Biochemist: A lone tryptophan sits on a strand near the C-terminus of our target, a DUF5615 domain-containing protein from a Chloroflexota bacterium. The binder is a 65-residue minibinder.

Target sequence: MRLLLDEQQDPAIAQSLRKEGLDVIAVAERPELREISDADVLAAAIADRRAVVTEDVRDFTVLHRRFLEQGRTHYGIVFTSRTRLPRHKAGRRALLAALRSMLGTHESEDALRDQLIWLG

Starting binder: MPSDEEEIFRVAVEAYRIMRRLPPGRPGARRVREIAESALRALEAYDPEAAARRRREYERIAAAQ

Predicted structure:
Amino acid sequence: MRLLLDEQQDPAIAQSLRKEGLDVIAVAERPELREISDADVLAAAIADRRAVVTEDVRDFTVLHRRFLEQGRTHYGIVFTSRTRLPRHKAGRRALLAALRSMLGTHESEDALRDQLIWLG
Amino acid sequence: MPSDEEEIFRVAVEAYRIMRRLPPGRPGARRVREIAESALRALEAYDPEAAARRRREYERIAAAQ
Repeated sequence: MRLLLDEQQDPAIAQSLRKEGLDVIAVAERPELREISDADVLAAAIADRRAVVTEDVRDFTVLHRRFLEQGRTHYGIVFTSRTRLPRHKAGRRALLAALRSMLGTHESEDALRDQLIWLG
Repeated sequence: MPSDEEEIFRVAVEAYRIMRRLPPGRPGARRVREIAESALRALEAYDPEAAARRRREYERIAAAQ
């Protein structure tokens, strides 16, 4: 399984997971992906066979529903929550652990195909 | 504007409607059912009380044909 963290996620999370041999990149690490729409983030993730990790439940749920209506597919949308996984130090460590666990149990890039998943 | 809970639930309903239009036993029907169940599980994680109401609503829609 391969991940794309959206622009709101700390790129250091992606860097840490890559040091462990896990295939994770962040929008914040890619100049060509900065300041693009949520639809364009999802399209970039699909082109690179990655699930999207995001806090934007509403916008990505709307995109997911449109994809379903259009018969289009994606590699998964993973929701995180500031309430459950806040952005401060303890929350960032919890997010790292949750992503590590998810990547460890789901090896295929198709593991989350067309699914919405709450992390945590 | 619809709430996040309602947006997630609309995914399950849309997947069910697509499934209804597919002939029985077609490979796509299983995938669409899995999409519906994924949305309902996501809703359970987001708001367990709303999910309980919405799962019963989904089951009534599915049963009513």

How do they meet?

Structural biologist: All the structures and binding effects here come from computation, not measurement. That tryptophan is Trp118, and the binder's second helix lies against it and target Asp114, Gln115 and Leu116. The binder's first helix follows a helical stretch of the target from Val57 to Glu69. Each variant is compared with the baseline, the best design so far.

Biochemist: Binder Ser38, in the second helix, rests against target Gln115 and hydrogen-bonds to the Leu116 backbone. Should I prioritize isoleucine in place of Ser38?

Structural biologist: No, deprioritize it; predicted binding falls. The variant has no reliable bound arrangement, so its contacts are unknown. A branched side chain may be too bulky this close to the target strand.

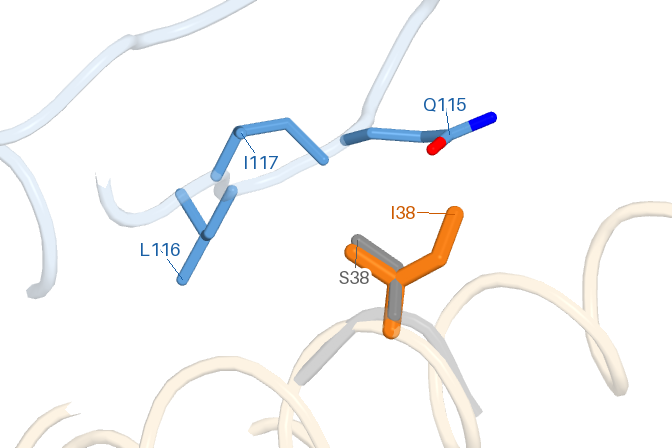
Isoleucine (orange) in place of Ser38 (gray), overlaid on the baseline pose, with target Gln115, Leu116 and Ile117 in blue. Throughout, dashed lines are the polar contacts of just the one model drawn; only those that persist from model to model count as bonds in the text.

Biochemist: In the first helix, binder Val11 touches target His64. Is leucine in place of Val11 deleterious to binding?

Structural biologist: Yes, it is predicted to be deleterious, and the binder's placement becomes uncertain. Leucine is also hydrophobic but reaches farther, so I suspect a poor fit against the target helix.

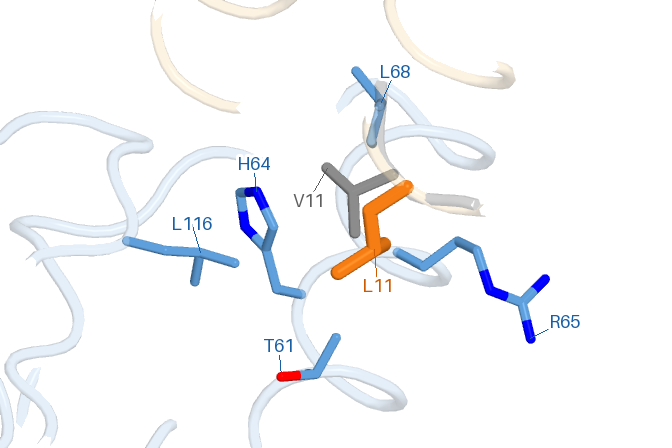
Leucine in place of Val11, overlaid on the baseline pose near target Thr61, His64, Arg65 and Leu68.

Biochemist: Farther along that helix, binder Ile18 meets target Leu68. What does phenylalanine in place of Ile18 do to affinity?

Structural biologist: It reduces predicted affinity, and no dependable complex emerges. A broad, rigid ring may nestle against Leu68 less well than isoleucine does.

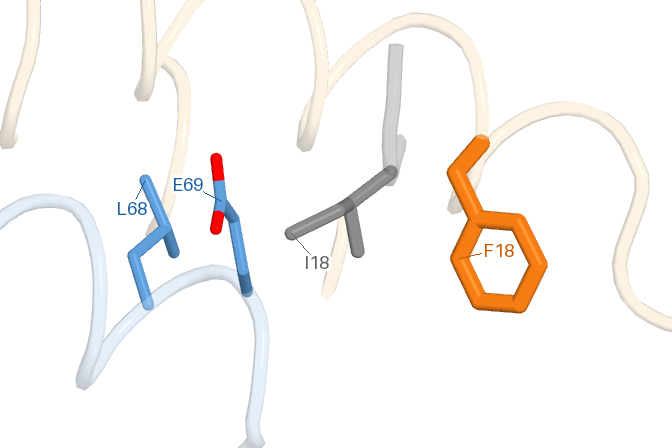
Phenylalanine in place of Ile18, overlaid on the baseline pose beside target Leu68 and Glu69.

Biochemist: Back at target Gln115 and Leu116, should I prioritize glutamine in place of the binder's Ser38?

Structural biologist: No; computed binding falls, with no trustworthy contacts to inspect. Glutamine can form hydrogen bonds as serine does, but it is much longer, which suggests that polarity cannot make up for extra size here.

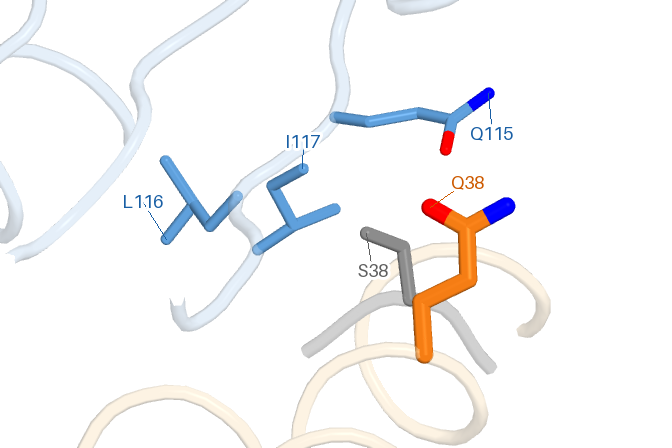
Glutamine in place of Ser38, with target Gln115, Leu116 and Ile117.

Biochemist: Met1, in the binder's opening loop, leans on target Arg58. Is valine in place of Met1 deleterious?

Structural biologist: No, it is predicted to be neutral. Valine touches Arg58 too, so this contact apparently doesn't need methionine's length. With nothing gained, the baseline keeps Met1.

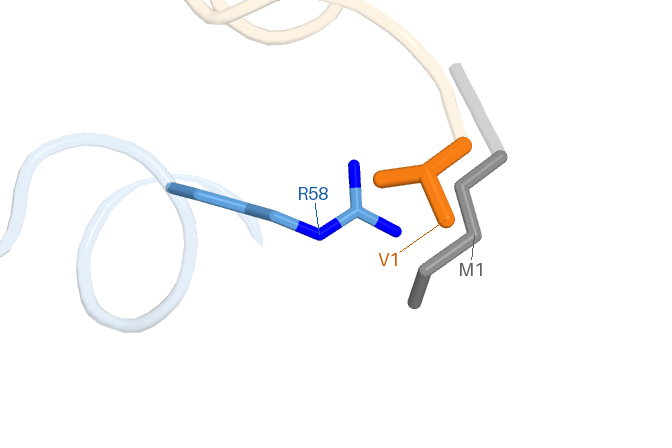
Valine in place of Met1, with target Arg58.

Biochemist: What does threonine in place of Ser38 do to affinity? That still puts a binder hydroxyl at the position facing target Gln115 and Leu116.

Structural biologist: It reduces modelled affinity and leaves the docking unresolved. Threonine adds only a methyl group, so space may be very tight, though its branching also suits a helix less well.

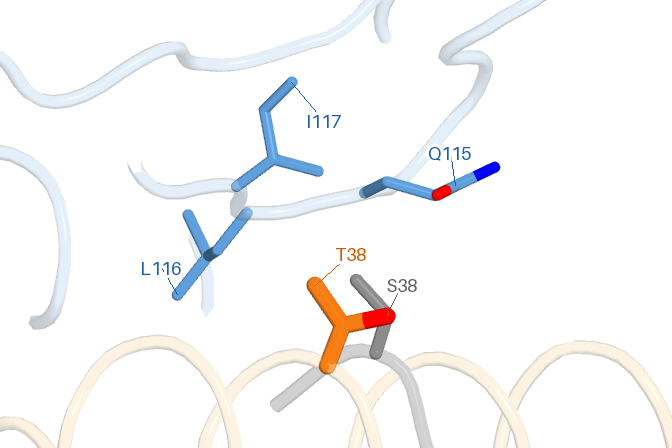
Threonine in place of Ser38, with target Gln115, Leu116 and Ile117.

Biochemist: Should I prioritize glutamine in place of Val11, the binder's contact with target His64?

Structural biologist: No, binding is expected to fall. The variant cannot be placed with confidence, but a longer, polar side chain plausibly sits badly where a compact hydrocarbon fits.

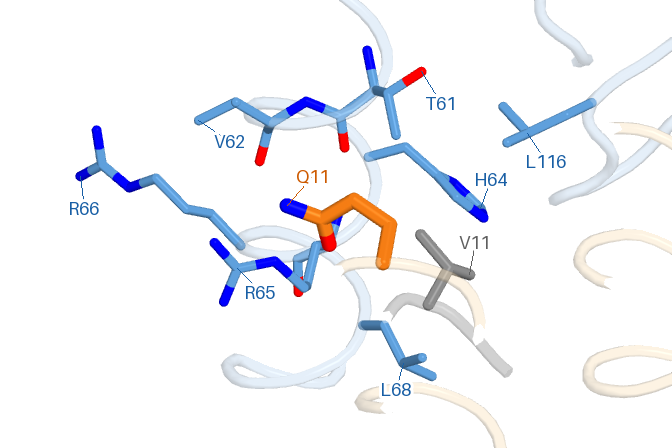
Glutamine in place of Val11, overlaid on the baseline pose near target Thr61, His64, Arg65 and Leu68.

Biochemist: Binder Arg10, in the first helix, lies against target Arg65, although both are positive. Is tryptophan in place of Arg10 deleterious?

Structural biologist: Yes, in the prediction it is, and no clear binding mode remains. Removing a like charge sounds helpful, so the contacts don't explain this. Perhaps the large ring is harder to accommodate than a flexible arginine.

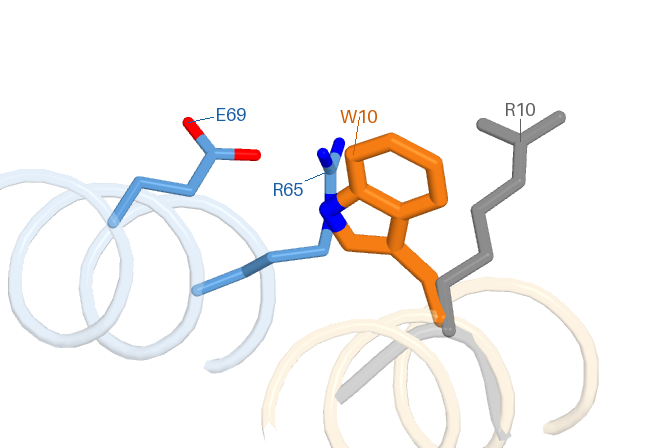
Tryptophan in place of Arg10, overlaid on the baseline pose beside target Arg65 and Glu69.

Biochemist: What does lysine in place of Ile18 do to affinity, given that this binder position touches target Leu68?

Structural biologist: It lowers computed affinity, and the bound geometry is doubtful. Lysine could in principle pair with nearby target Glu69, but this result and the phenylalanine one suggest a preference for a branched aliphatic group against Leu68.

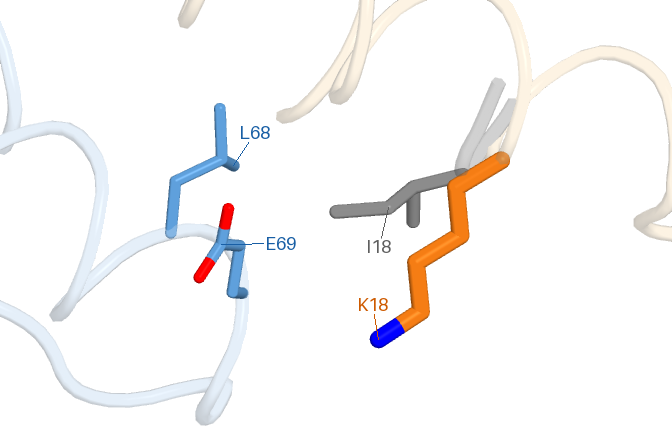
Lysine in place of Ile18, overlaid on the baseline pose beside target Leu68 and Glu69.

Biochemist: Should I prioritize histidine in place of Ser38, where the binder meets target Gln115 and the Leu116 backbone?

Structural biologist: No; predicted binding falls, again without a convincing complex. Isoleucine, glutamine, threonine and histidine differ in chemistry but are all larger than serine, so crowding is the simplest inference.

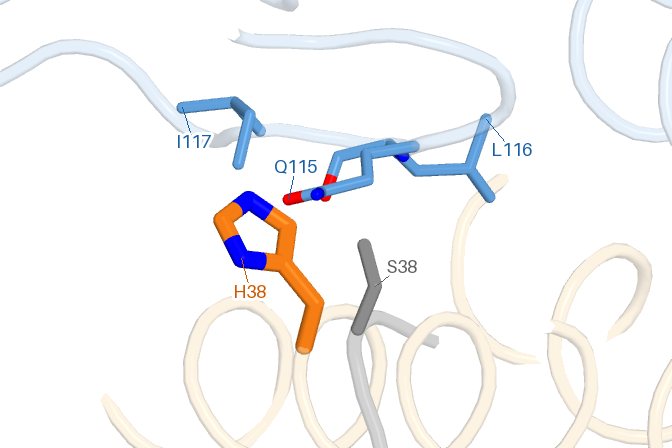
Histidine in place of Ser38, overlaid on the baseline pose near target Gln115, Leu116 and Ile117.

Biochemist: The binder's C-terminal Gln65 has no consistent contact with the target. Is aspartate in place of Gln65 deleterious?

Structural biologist: No, its computed effect is neutral. Aspartate makes no lasting contact either, so its charge is probably too remote to matter. The starting design remains the baseline.

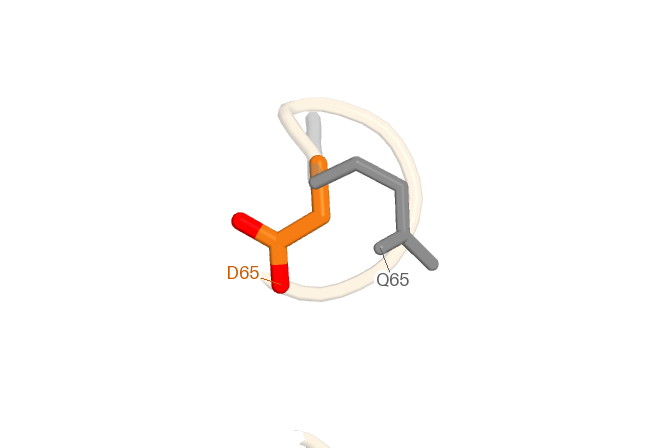
Aspartate in place of binder Gln65, with no target residue close enough to show.

Biochemist: Binder Ala45, late in the second helix, touches target Trp118, and its backbone hydrogen-bonds to target Arg84. What does serine in place of Ala45 do to affinity?

Structural biologist: It raises predicted affinity, and Ser45 joins the baseline. Serine keeps both interactions, so the contacts don't account for the gain. A small, more polar side chain may suit this edge of the interface.

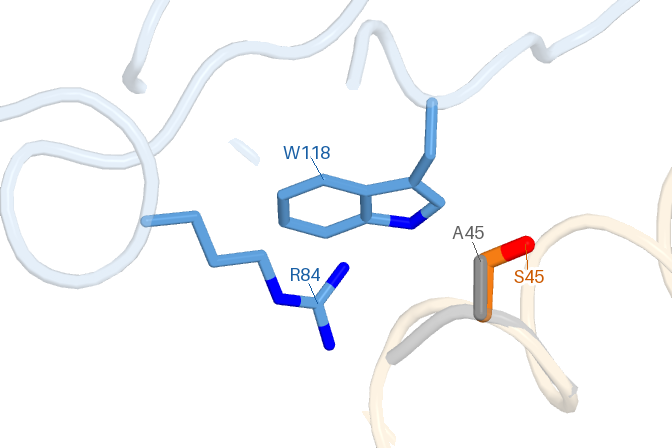
Serine in place of Ala45, with target Arg84 and Trp118.

Biochemist: On that new baseline, should I prioritize serine in place of Val11, the binder residue against target His64?

Structural biologist: No; predicted binding falls steeply, and the binder has no well-defined position. Serine probably gives up too much nonpolar surface. Taken with leucine and glutamine, it suggests that both valine's size and its hydrophobicity matter.

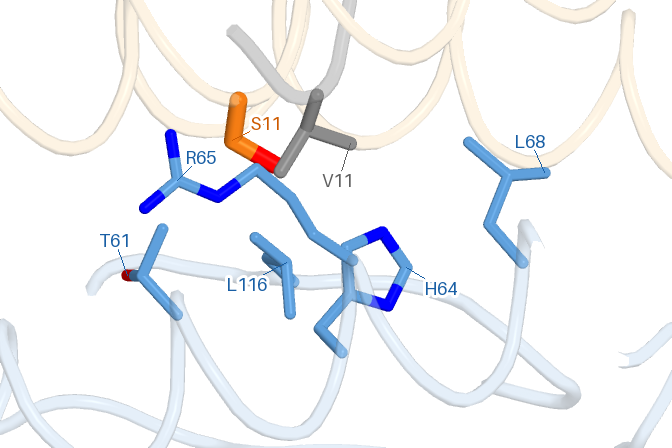
Serine in place of Val11, with target Thr61, His64, Arg65, Leu68 and Leu116.

Biochemist: In this baseline, binder Tyr46 in the second helix rests on target Trp118, and its backbone hydrogen-bonds to target Arg84. Is methionine in place of Tyr46 deleterious?

Structural biologist: No, it is predicted to be highly advantageous. Methionine still contacts Trp118, although the hydrogen bond from this position disappears. Its flexible, sulfur-containing chain may mould to the indole ring better than a rigid tyrosine can. The baseline now carries Ser45 and Met46.

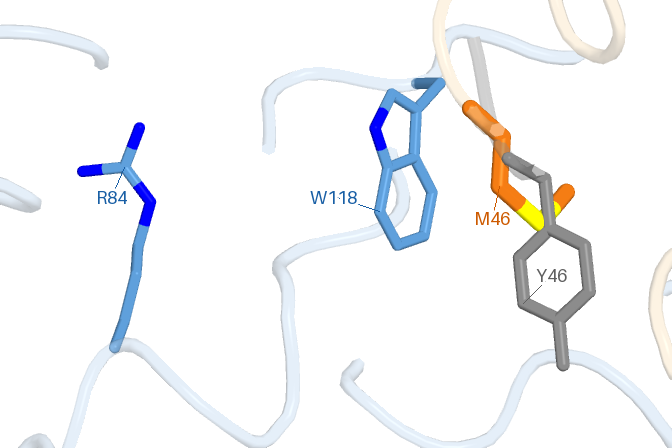
Methionine in place of Tyr46, with target Arg84 and Trp118.

Biochemist: Ala51, in the binder's third helix, makes no regular contact with the target. What does glycine in place of Ala51 do to affinity?

Structural biologist: It raises modelled affinity, so Gly51 is carried forward too. Glycine has no regular contact either, but binder Ile8 gains one with target Thr61, while binder Ala42 loses one with target Leu116. Glycine usually destabilizes helices; here it may let them settle differently, though the contacts give no direct explanation.

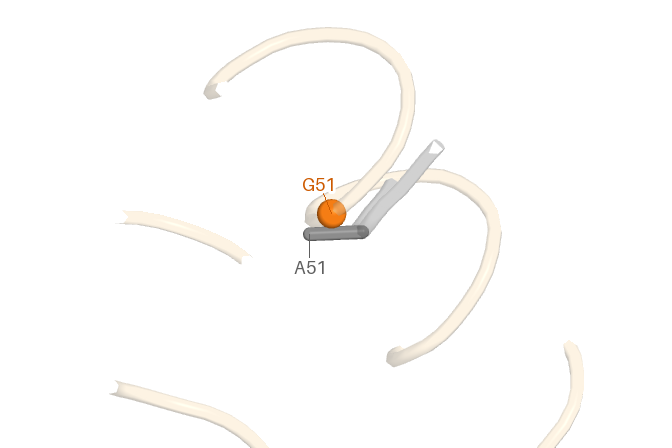
Glycine in place of Ala51, with no target residue close enough to show.

Biochemist: Binder Arg31, in the second helix, forms a salt bridge with target Asp114 and hydrogen-bonds to the backbone of target Arg72. Should I prioritize glycine in place of Arg31?

Structural biologist: No; computed binding drops sharply. Glycine makes neither interaction. Elsewhere, binder Ala15 loses contact with target Leu68, and the backbone of binder Pro2 gains a hydrogen bond to target Arg58. Arginine probably anchors the binder to two target loops, and glycine may also loosen the helix.

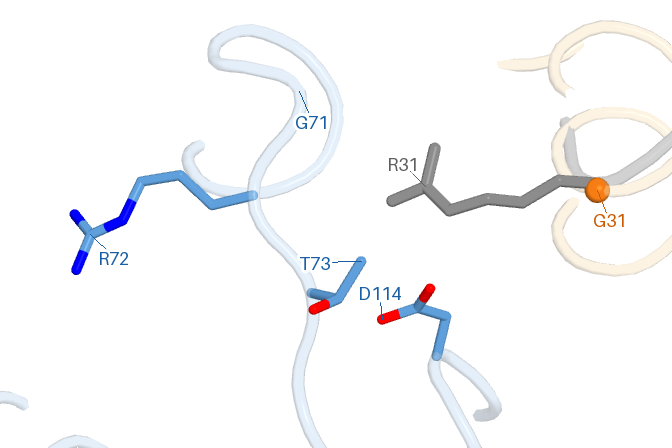
Glycine in place of Arg31, with target Gly71, Arg72, Thr73 and Asp114.

Biochemist: Binder Ser38 still touches target Gln115 and bonds to the Leu116 backbone. Is glycine in place of Ser38 deleterious?

Structural biologist: No, it is predicted to be neutral, and the baseline keeps serine. Glycine only grazes those two residues. The backbone of binder Pro2 gains a hydrogen bond to target Arg58, while binder Ile8 loses target Thr61. Serine's hydrogen bond therefore seems dispensable in this baseline, and small size looks like the main requirement.

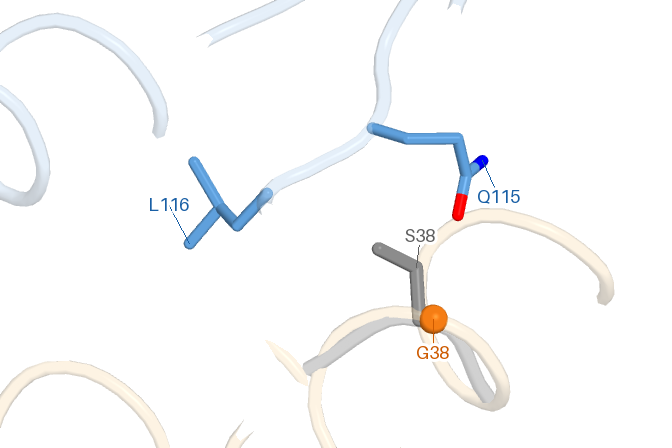
Glycine in place of Ser38, with target Gln115 and Leu116.

Biochemist: Binder Tyr16, in the first helix, has no persistent partner on the target. What does leucine in place of Tyr16 do to affinity?

Structural biologist: It leaves predicted affinity about the same, so Tyr16 stays. Leucine finds no partner either, presumably because this position points away from the interface. Binder Ala42 regains target Leu116, while binder Ala15 loses target Leu68.

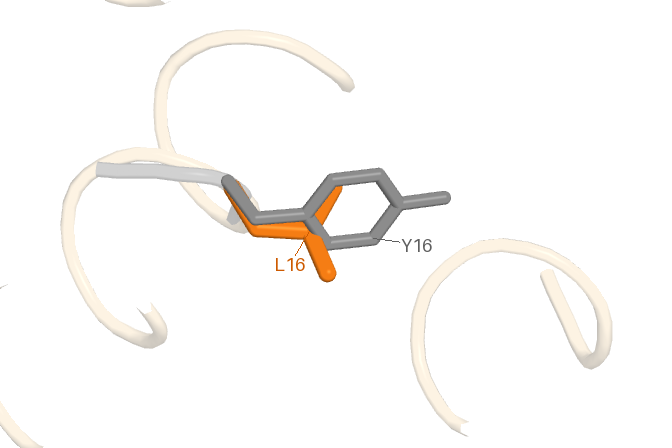
Leucine in place of Tyr16, with no target residue close enough to show.

Biochemist: Which design ranks highest overall?

Structural biologist: The one with serine in place of Ala45, methionine in place of Tyr46 and glycine in place of Ala51. Its predicted binding is far better than the starting design's, and its interface is modelled with confidence.

Its sequence is: MPSDEEEIFRVAVEAYRIMRRLPPGRPGARRVREIAESALRALESMDPEAGARRRREYERIAAAQ

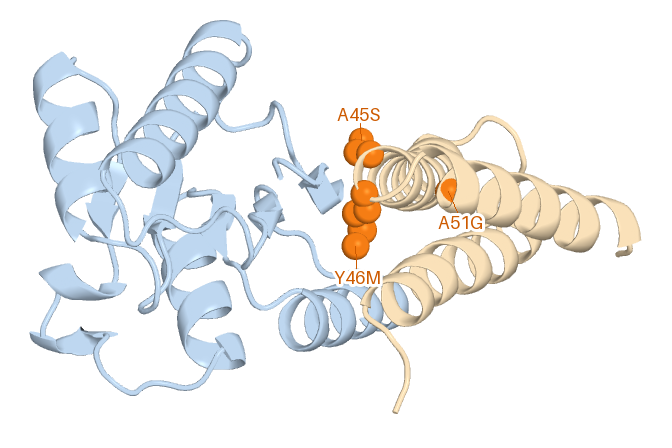
The whole final complex, with the target pale blue, the binder pale orange and the side chains that differ from the start as orange spheres.

Biochemist: So what does this target want from a binder?

Structural biologist: The predictions favor two helices with a closely fitted nonpolar centre. Binder Ile8 meets target Val57, Thr61 and Leu116, binder Val11 meets target His64 and Arg65, and binder Ala15, Ile18, Val32 and Ile35 gather around target Leu68. Salt bridges join binder Arg31 to target Asp114 and binder Glu7 to target Arg65. Among these binder positions, only 11, 18 and 31 are probed by edits; the others rest on the modelled structure alone.

Against target Trp118, the predictions favor serine over alanine at binder position 45 and, strongly, flexible methionine over tyrosine at 46. Glycine at 51 seems to help indirectly. They also favor compact valine at 11, aliphatic isoleucine at 18, arginine at 31 and nothing larger than serine at 38. The things to avoid are longer or polar side chains at 11, phenylalanine or lysine at 18, tryptophan at 10, bulk at 38, and losing the arginine that reaches target Asp114.